User: Which surface of ribosome-binding factor A from Candidatus Izimaplasma does this nanobody cover?
Target: MSRIDHLQTSILRALTNIYRRDVKDDAIGFMTITEVRLTNDYSYLTIYYTILGADNKRAAAGKALERSSRFVRSRLAQTVKMRKVPNLLFKYDESLDHGNLITEGLKKVLTEDE
Starting nanobody: QVQLVESGGGLVQAGGSLRLSCAASERTFIIENMGWFRQAPGKEREFVAAINMNTGFTDYADSVKGRFTISRDNNKNTISLQMNSLKPEDTAVYYCAAMFTLEEGDAIIAKLHWGQGTQVTVSS

Computed backbone of the complex, before any changes:
Amino acid sequence: MSRIDHLQTSILRALTNIYRRDVKDDAIGFMTITEVRLTNDYSYLTIYYTILGADNKRAAAGKALERSSRFVRSRLAQTVKMRKVPNLLFKYDESLDHGNLITEGLKKVLTEDE
Amino acid sequence: QVQLVESGGGLVQAGGSLRLSCAASERTFIIENMGWFRQAPGKEREFVAAINMNTGFTDYADSVKGRFTISRDNNKNTISLQMNSLKPEDTAVYYCAAMFTLEEGDAIIAKLHWGQGTQVTVSS
Repeated sequence: MSRIDHLQTSILRALTNIYRRDVKDDAIGFMTITEVRLTNDYSYLTIYYTILGADNKRAAAGKALERSSRFVRSRLAQTVKMRKVPNLLFKYDESLDHGNLITEGLKKVLTEDE
Repeated sequence: QVQLVESGGGLVQAGGSLRLSCAASERTFIIENMGWFRQAPGKEREFVAAINMNTGFTDYADSVKGRFTISRDNNKNTISLQMNSLKPEDTAVYYCAAMFTLEEGDAIIAKLHWGQGTQVTVSS
């Protein structure tokens, strides 16, 4: 496992704790971080997340993540030793939405046919 | 492996009430959020209600606000949905959902798990 992969795991763990304990915004109350990707030059950290809830809650959650981004970046820098503190990017993780076993099977079949 | 077991579905007249329950079979995972979705014939699955398993914070679809109440039982990893003032348009298969995290080697993995569903039928 590469040094970046170990660091990404440490970052994901730290971010999960920061959002659970330090960020006080109800719009993120049903958010779960699913993955982080750090660029090799440490310039950008893409934070993938999902929301358990109605589709119309995604916009509010996105705004709340942007609103708290500077605070979270500062707390991350205090918690995880990094060569450079990255800028944070947020992307909704479409891979986890809406699956039951039947729905997930249909998605897989359609994707494989394309 | 987590299994979600729903109960409490059935047939009820309009204006009636039902209480759904969902229990997670495994307690070794950290369950972040649980909730209910429903799917009527010919429609896409839609959100009904969710509860944060740590804080107890709740959220509801607009169509059920004031009529449905999601709650967490004394035992963690179990939720209920009290459905009052039921309408024929509430007829659907109701699915329990759980978002949880687990460690797998050096990775932290988030998973969304679904129950098999329970039928709710509201007759006029």

Advisor: It covers the target's strand residues T32, T34 and T50, the loops bearing F30 and L52, and a helix at R13. Numbering runs sequentially along each chain, without an antibody scheme, and substitutions are always the binder's. All structures and binding changes here are computed, not measured.

User: The first trial is A107→R + L112→I in CDR3. A107 grazes target T9, and L112 grazes target L52, L96 and H98. Does binding increase, decrease or stay unchanged?

Advisor: Predicted binding decreases, so the starting design remains the current lead. No reliable pose emerges to show which substitution is responsible.

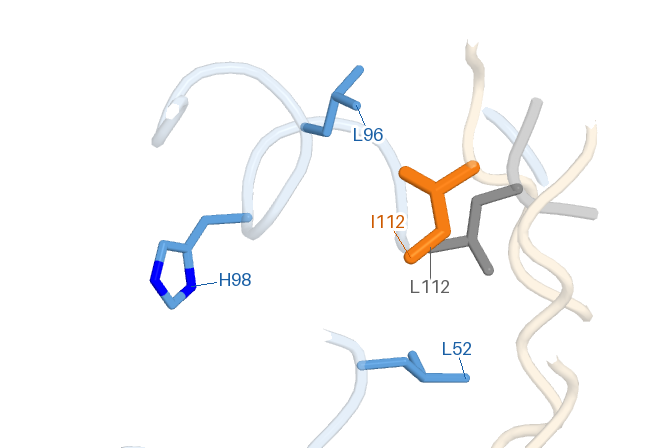
L112→I near target L52, L96 and H98, with the old side chain gray, the new one orange and target residues blue. Only one of the repeated predictions is pictured each time, with dashes for its possible hydrogen bonds; the discussion ignores those that don't recur across predictions.

User: In CDR1, N33 rests on target F30 and L52, while CDR3's I108 rests on target R13. Is N33→L + I108→V + L112→F expected to raise affinity?

Advisor: No, a large decrease is expected. The model cannot place this binder confidently, leaving the cause open.

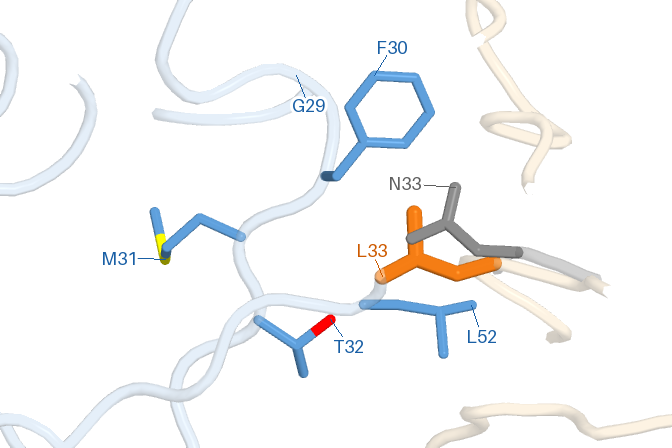
N33→L near target F30, T32 and L52.

User: CDR3's A110 lies against target T34. Does N33→D + A110→D bind more tightly or more loosely?

Advisor: Much more loosely, by prediction, with no trustworthy pose. Burying a charge against target T34 could be costly, but the two aspartates are not tested apart.

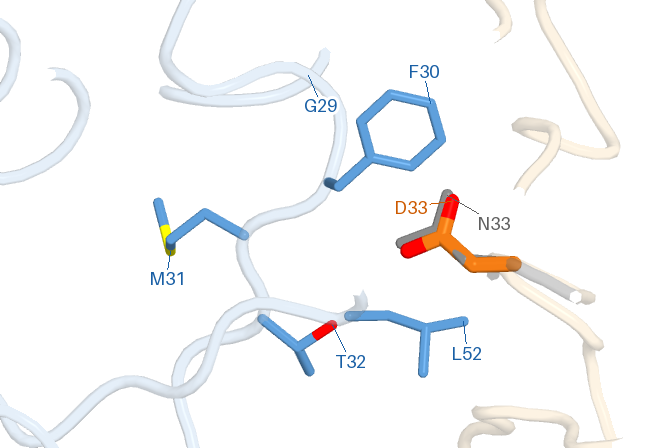
N33→D, overlaid on the earlier design's pose, near target F30, T32 and L52.

User: Would F57→R + L102→Y + I108→F make the binder better? CDR2's F57 brushes target D26 and F30, CDR3's L102 has no steady contact, and I108 meets target R13.

Advisor: Probably, yes: it is predicted to improve and becomes the current lead. R57 forms a salt bridge with target D26 and packs on F30. F108 spreads across the target helix at L12, R13 and T16, while Y102 makes no steady contact. Charge pairing and broader packing plausibly outweigh a lost hydrogen bond from binder N52 to target G29, though neither is isolated.

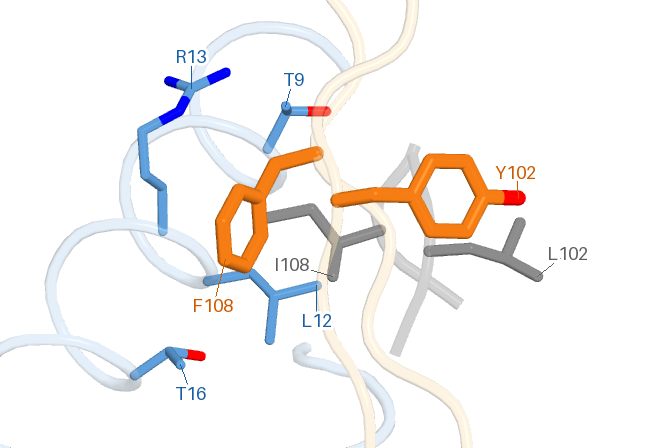
I108→F and L102→Y, shown with target T9, L12, R13 and T16.

User: How would you classify M34→L + I51→L + L112→R? M34 in CDR1 skims target L52, I51 in CDR2 skims target F30, and L112 skims target T50 and L52.

Advisor: As a predicted decrease. Both new leucines stay marginal. R112 hydrogen-bonds to target T50 and the L96 backbone and pairs with D97, but the pose shifts, and binder R57 and M99 lose their packing on target F30. The new polar bonds may not repay that loss.

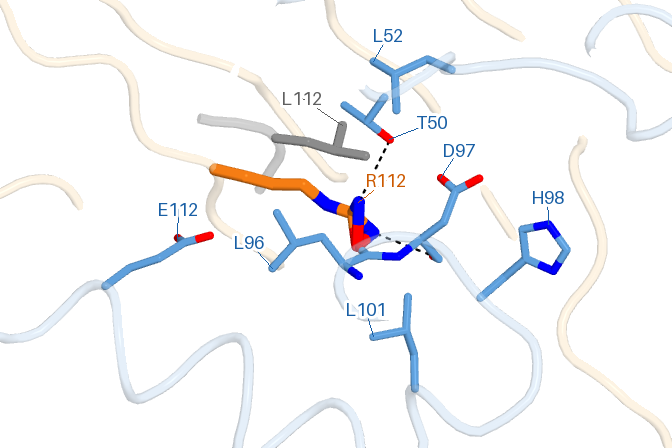
L112→R near target T50, L52, L96 and D97.

User: N33 and CDR2's D59 contact target F30, D59 also pairs with target K57, and CDR3's E103 pairs with target R13. Should N33→D + D59→S + E103→S increase affinity?

Advisor: No, expect a steep drop. The pose is uncertain, but removing two salt-bridging acids is a plausible cause.

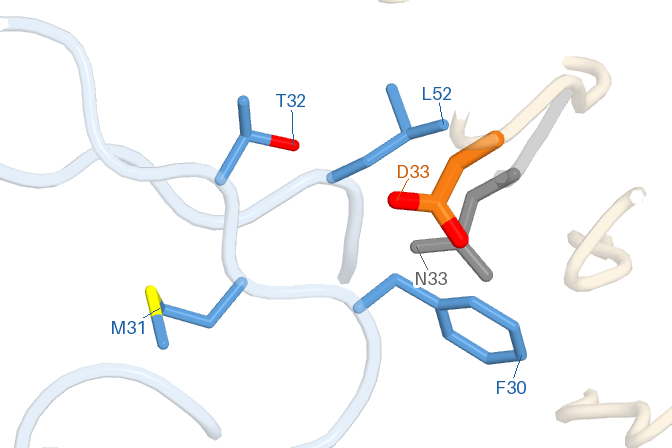
N33→D near target F30, M31 and T32.

User: Is E32→L + M99→A + L112→I tighter or looser? CDR1's E32 pairs with target R20, CDR3's M99 touches target F30 through T32 and T50 through L52, and L112 is barely engaged.

Advisor: Tighter in the prediction, making it the current lead. L32 only brushes target T16, R20 and T32, and A99 keeps just target T32, while I112 packs on target T50, L52 and L96. Perhaps the smaller A99 lets I112 settle in, since L112→I also appears in the losing first trial. The contacts alone don't explain the gain.

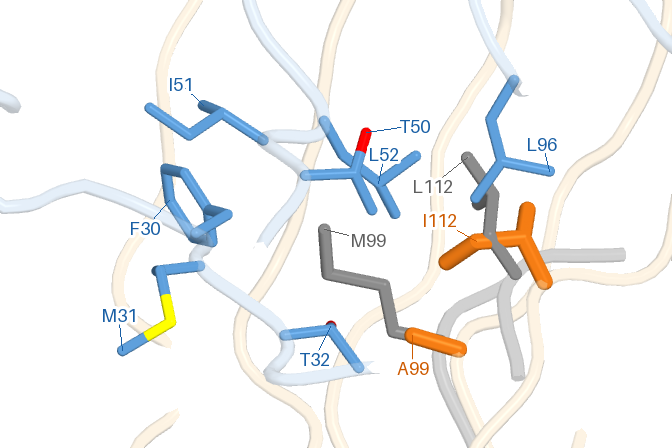
M99→A and L112→I near target F30, T32, T50, L52 and L96.

User: Would L32→N + D59→G + I112→Q improve it? L32 is lightly engaged, D59 lies on target F30, and I112 covers target T50, L52 and L96.

Advisor: Probably not; it looks far worse and has no dependable pose. Glycine removes a side chain from target F30, and polar glutamine may suit the two target leucines poorly.

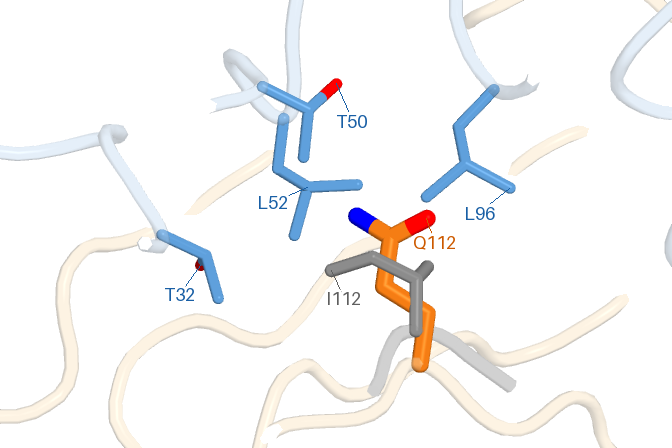
I112→Q near target T50, L52 and L96.

User: What is the effect of L32→Y + N33→W + D59→I? L32 skims target R20, and the other two sit on target F30.

Advisor: Computed binding falls sharply, without a settled pose. Two large neighboring rings might crowd CDR1 against the target.

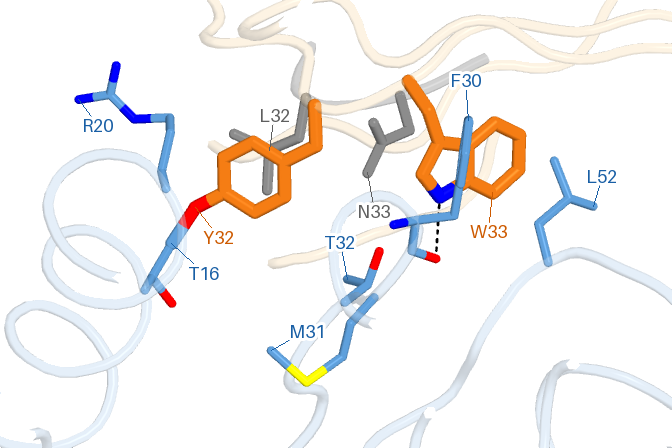
N33→W and L32→Y near target T16, R20 and F30.

User: With N33 on target F30 and A107 grazing target T9, is higher affinity expected from N33→D + A107→R?

Advisor: Yes, an increase is expected, and this becomes the current lead. D33 keeps target F30 and adds a salt bridge to R20, while R107 packs on target M1. D33 may take over the charge pairing that binder E32 once supplied. Both substitutions appear in earlier losing combinations, so their value seems to depend on context.

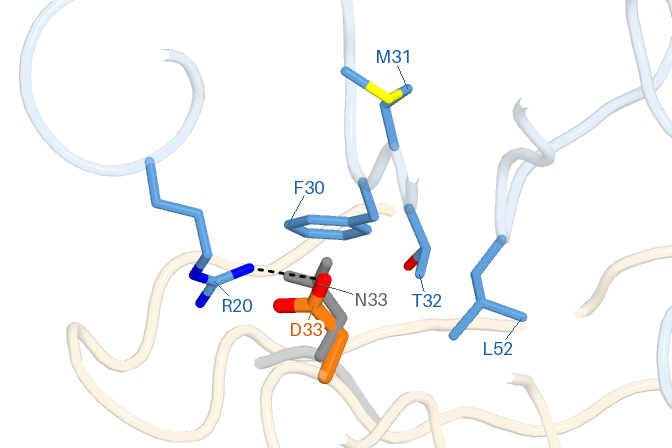
N33→D near target R20 and F30.

User: CDR2's A50 contacts target F30, CDR3's K111 has no steady partner, and I112 contacts target T50 and L52. Does A50→M + K111→L + I112→P tighten or loosen binding?

Advisor: It is modelled as far looser, with no confident placement. Proline could distort CDR3, or methionine could crowd target F30.

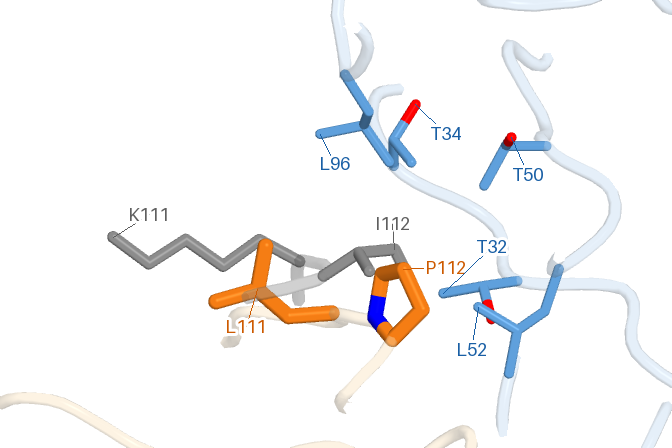
I112→P and K111→L, shown with target T34, T50 and L52.

User: Would R57→S + I112→Y help? R57 bridges to target D26 and lies on F30, and I112 lies on target T50 and L52.

Advisor: Probably not; it looks worse. Y112 reaches target T32 and L96 as well, but S57 loses the salt bridge and only grazes target F30. The broader ring apparently cannot compensate.

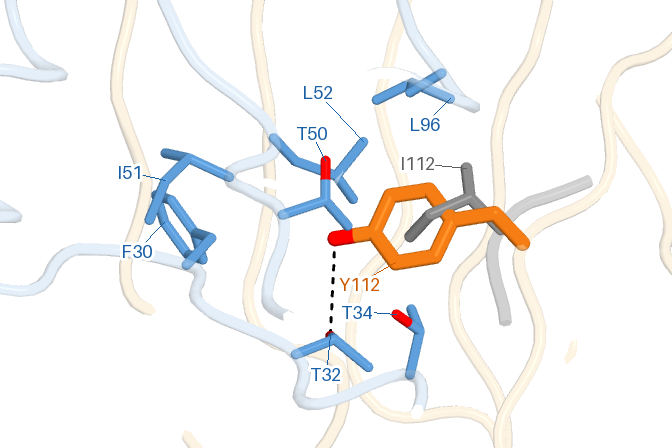
I112→Y near target T32, T50, L52 and L96.

User: How does I51→P + N52→M + A97→E classify? I51 brushes target F30, CDR2's N52 hydrogen-bonds to target R20 and packs on F30, and CDR3's A97 brushes target L52.

Advisor: A large predicted decrease, with no reliable pose. Methionine cannot replace that hydrogen bond, and the proline or glutamate might disturb the nanobody's fold.

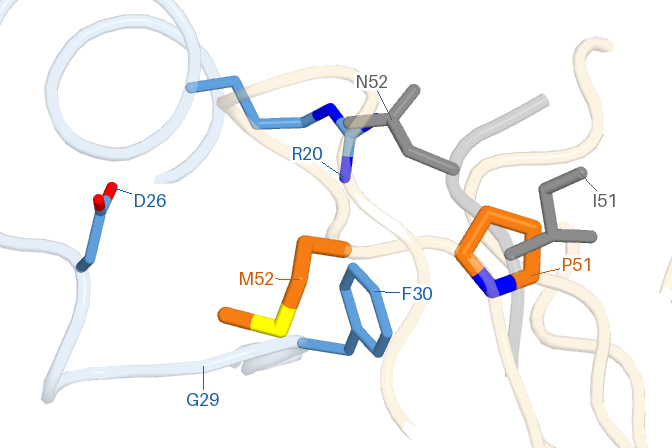
N52→M and I51→P, overlaid on the earlier design's pose, near target R20, D26 and F30.

User: L32 now packs on target R20 and makes a backbone hydrogen bond with it, while A50 touches target F30. Is L32→W + A50→Y expected to strengthen binding?

Advisor: No, a large loss is expected. W32 still touches target R20 but lacks the hydrogen bond. Y50 reaches target F30 and L52, yet binder D33 loses target F30 and binder F47 loses target L52. The added bulk seems to displace useful neighbors.

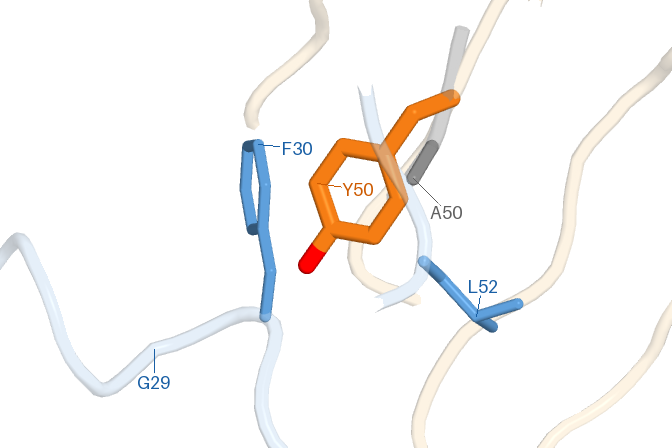
A50→Y near target G29, F30 and L52.

User: Does L32→V + D33→F + T101→G hold more or less tightly? L32 and D33 both engage target R20, and CDR3's T101 skims target T16.

Advisor: Far less tightly, in the model. F33 packs on target F30 and M31, V32 merely brushes target R20, and G101 has no steady contact. New packing appears elsewhere, but losing both the salt bridge and the hydrogen bond to target R20 probably matters more.

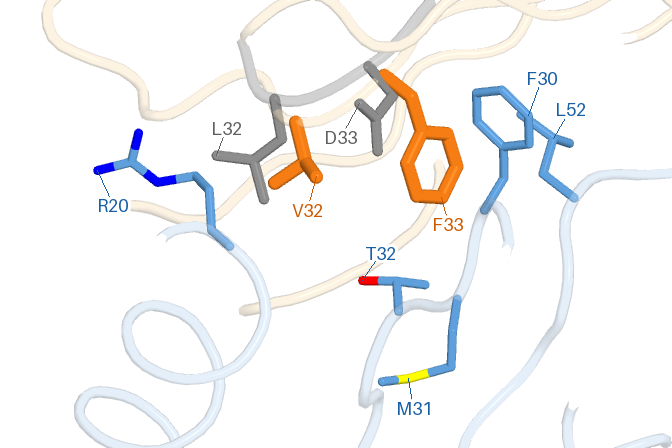
D33→F and L32→V near target R20, F30 and M31.

User: Would L32→T + F108→L be an improvement? L32 holds target R20, and F108 spans target L12, R13 and T16.

Advisor: Probably not; it looks much worse, and its pose is unresolved. Both side chains shrink, which may weaken two holds on the target's helix at once.

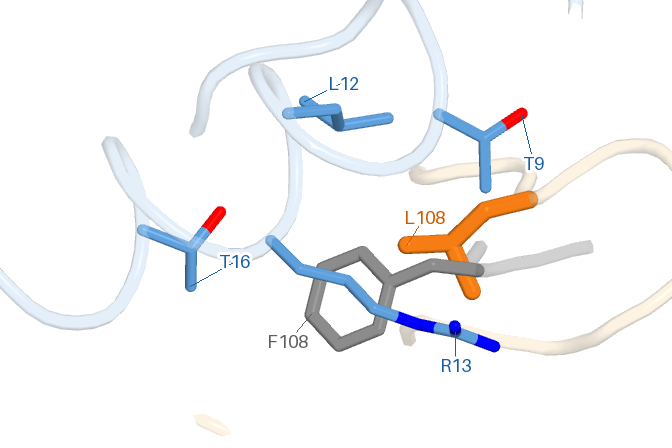
F108→L near target L12, R13 and T16.

User: Where does T58→S + D106→Q + F108→Y fall? CDR2's T58 grazes target F30, CDR3's D106 rests on target H6, and F108 spans the target helix.

Advisor: Predicted binding is essentially unchanged, so the current lead stays. S58 remains marginal, Q106 adds a hydrogen bond to target H6, and Y108 keeps target L12 and R13 but loses T16. Binder R45 also picks up target H98. Small gains and losses may cancel.

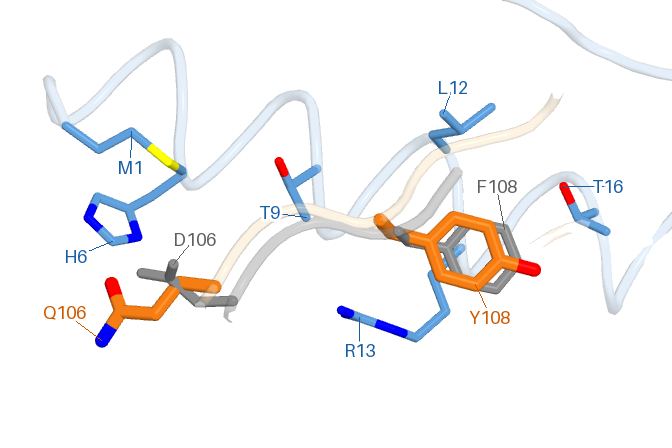
F108→Y and D106→Q near target H6, L12, R13 and T16.

User: Should affinity rise with L32→I + M34→I + T58→E? L32 holds target R20, while M34 and T58 skim target L52 and F30, respectively.

Advisor: No, a decrease is expected. I34 and E58 remain peripheral, while I32 leaves target R20 and only grazes T16. Branching nearer the backbone may spoil the fit that leucine achieves.

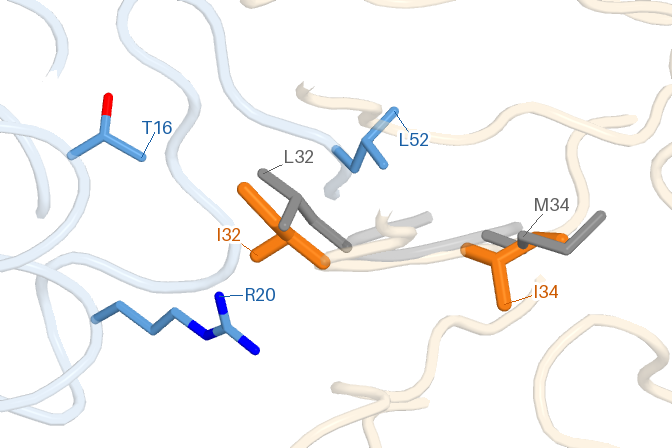
L32→I and M34→I near target T16, R20 and L52.

User: Is L32→F + N52→H + F108→P tighter or looser? L32 and N52 both hydrogen-bond with target R20, and F108 covers target L12, R13 and T16.

Advisor: Much looser by prediction, with no credible pose. Proline removes the ring that covers the helix, and the other two substitutions may disrupt bonding to target R20.

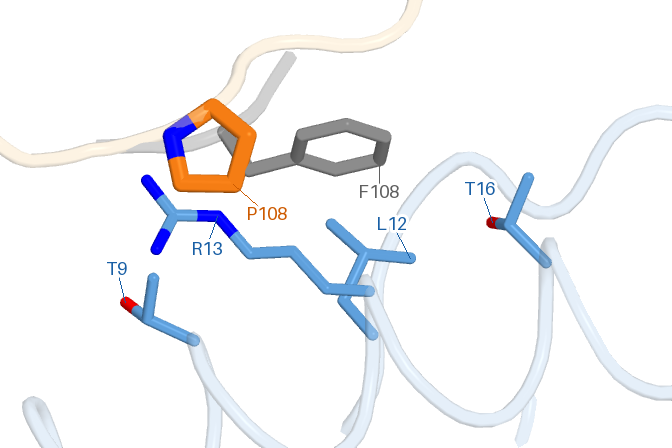
F108→P near target L12, R13 and T16.

User: Which design is best overall, and what does this target want?

Advisor: The lead from the tenth trial, with a confidently modelled interface and much better predicted binding than the start. It carries E32→L + N33→D + F57→R + M99→A + L102→Y + A107→R + I108→F + L112→I.
Final nanobody: QVQLVESGGGLVQAGGSLRLSCAASERTFIILDMGWFRQAPGKEREFVAAINMNTGRTDYADSVKGRFTISRDNNKNTISLQMNSLKPEDTAVYYCAAAFTYEEGDRFIAKIHWGQGTQVTVSS

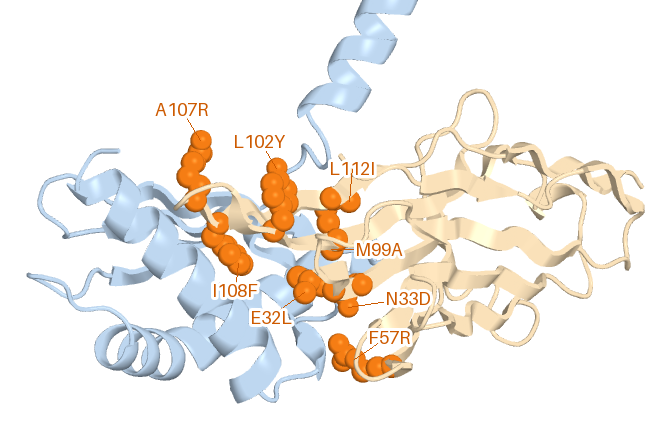
The whole final complex, with the target pale blue, the binder pale orange and side chains that differ from the start as orange spheres.

The predictions favor packing around target F30 and L52, bordered by complementary charges. Binder D33, A50, N52, R57 and D59 surround target F30, while framework F37 and F47 join I112 on target L52. The salt bridges call for acids at binder positions 33, 59 and 103, facing target R20, K57 and R13, and arginine at 57, facing target D26. Binder L32 and N52 add hydrogen bonds to target R20.

They also favor an aromatic at binder position 108 against the helix, with tyrosine apparently tolerated, and compact nonpolar side chains at 50, 99 and 112. Because every trial combines substitutions, these preferences are inferences. The changes to avoid are removing the salt bridges, replacing binder L32, adding bulk at 33 or 50, and putting proline in the contact loops.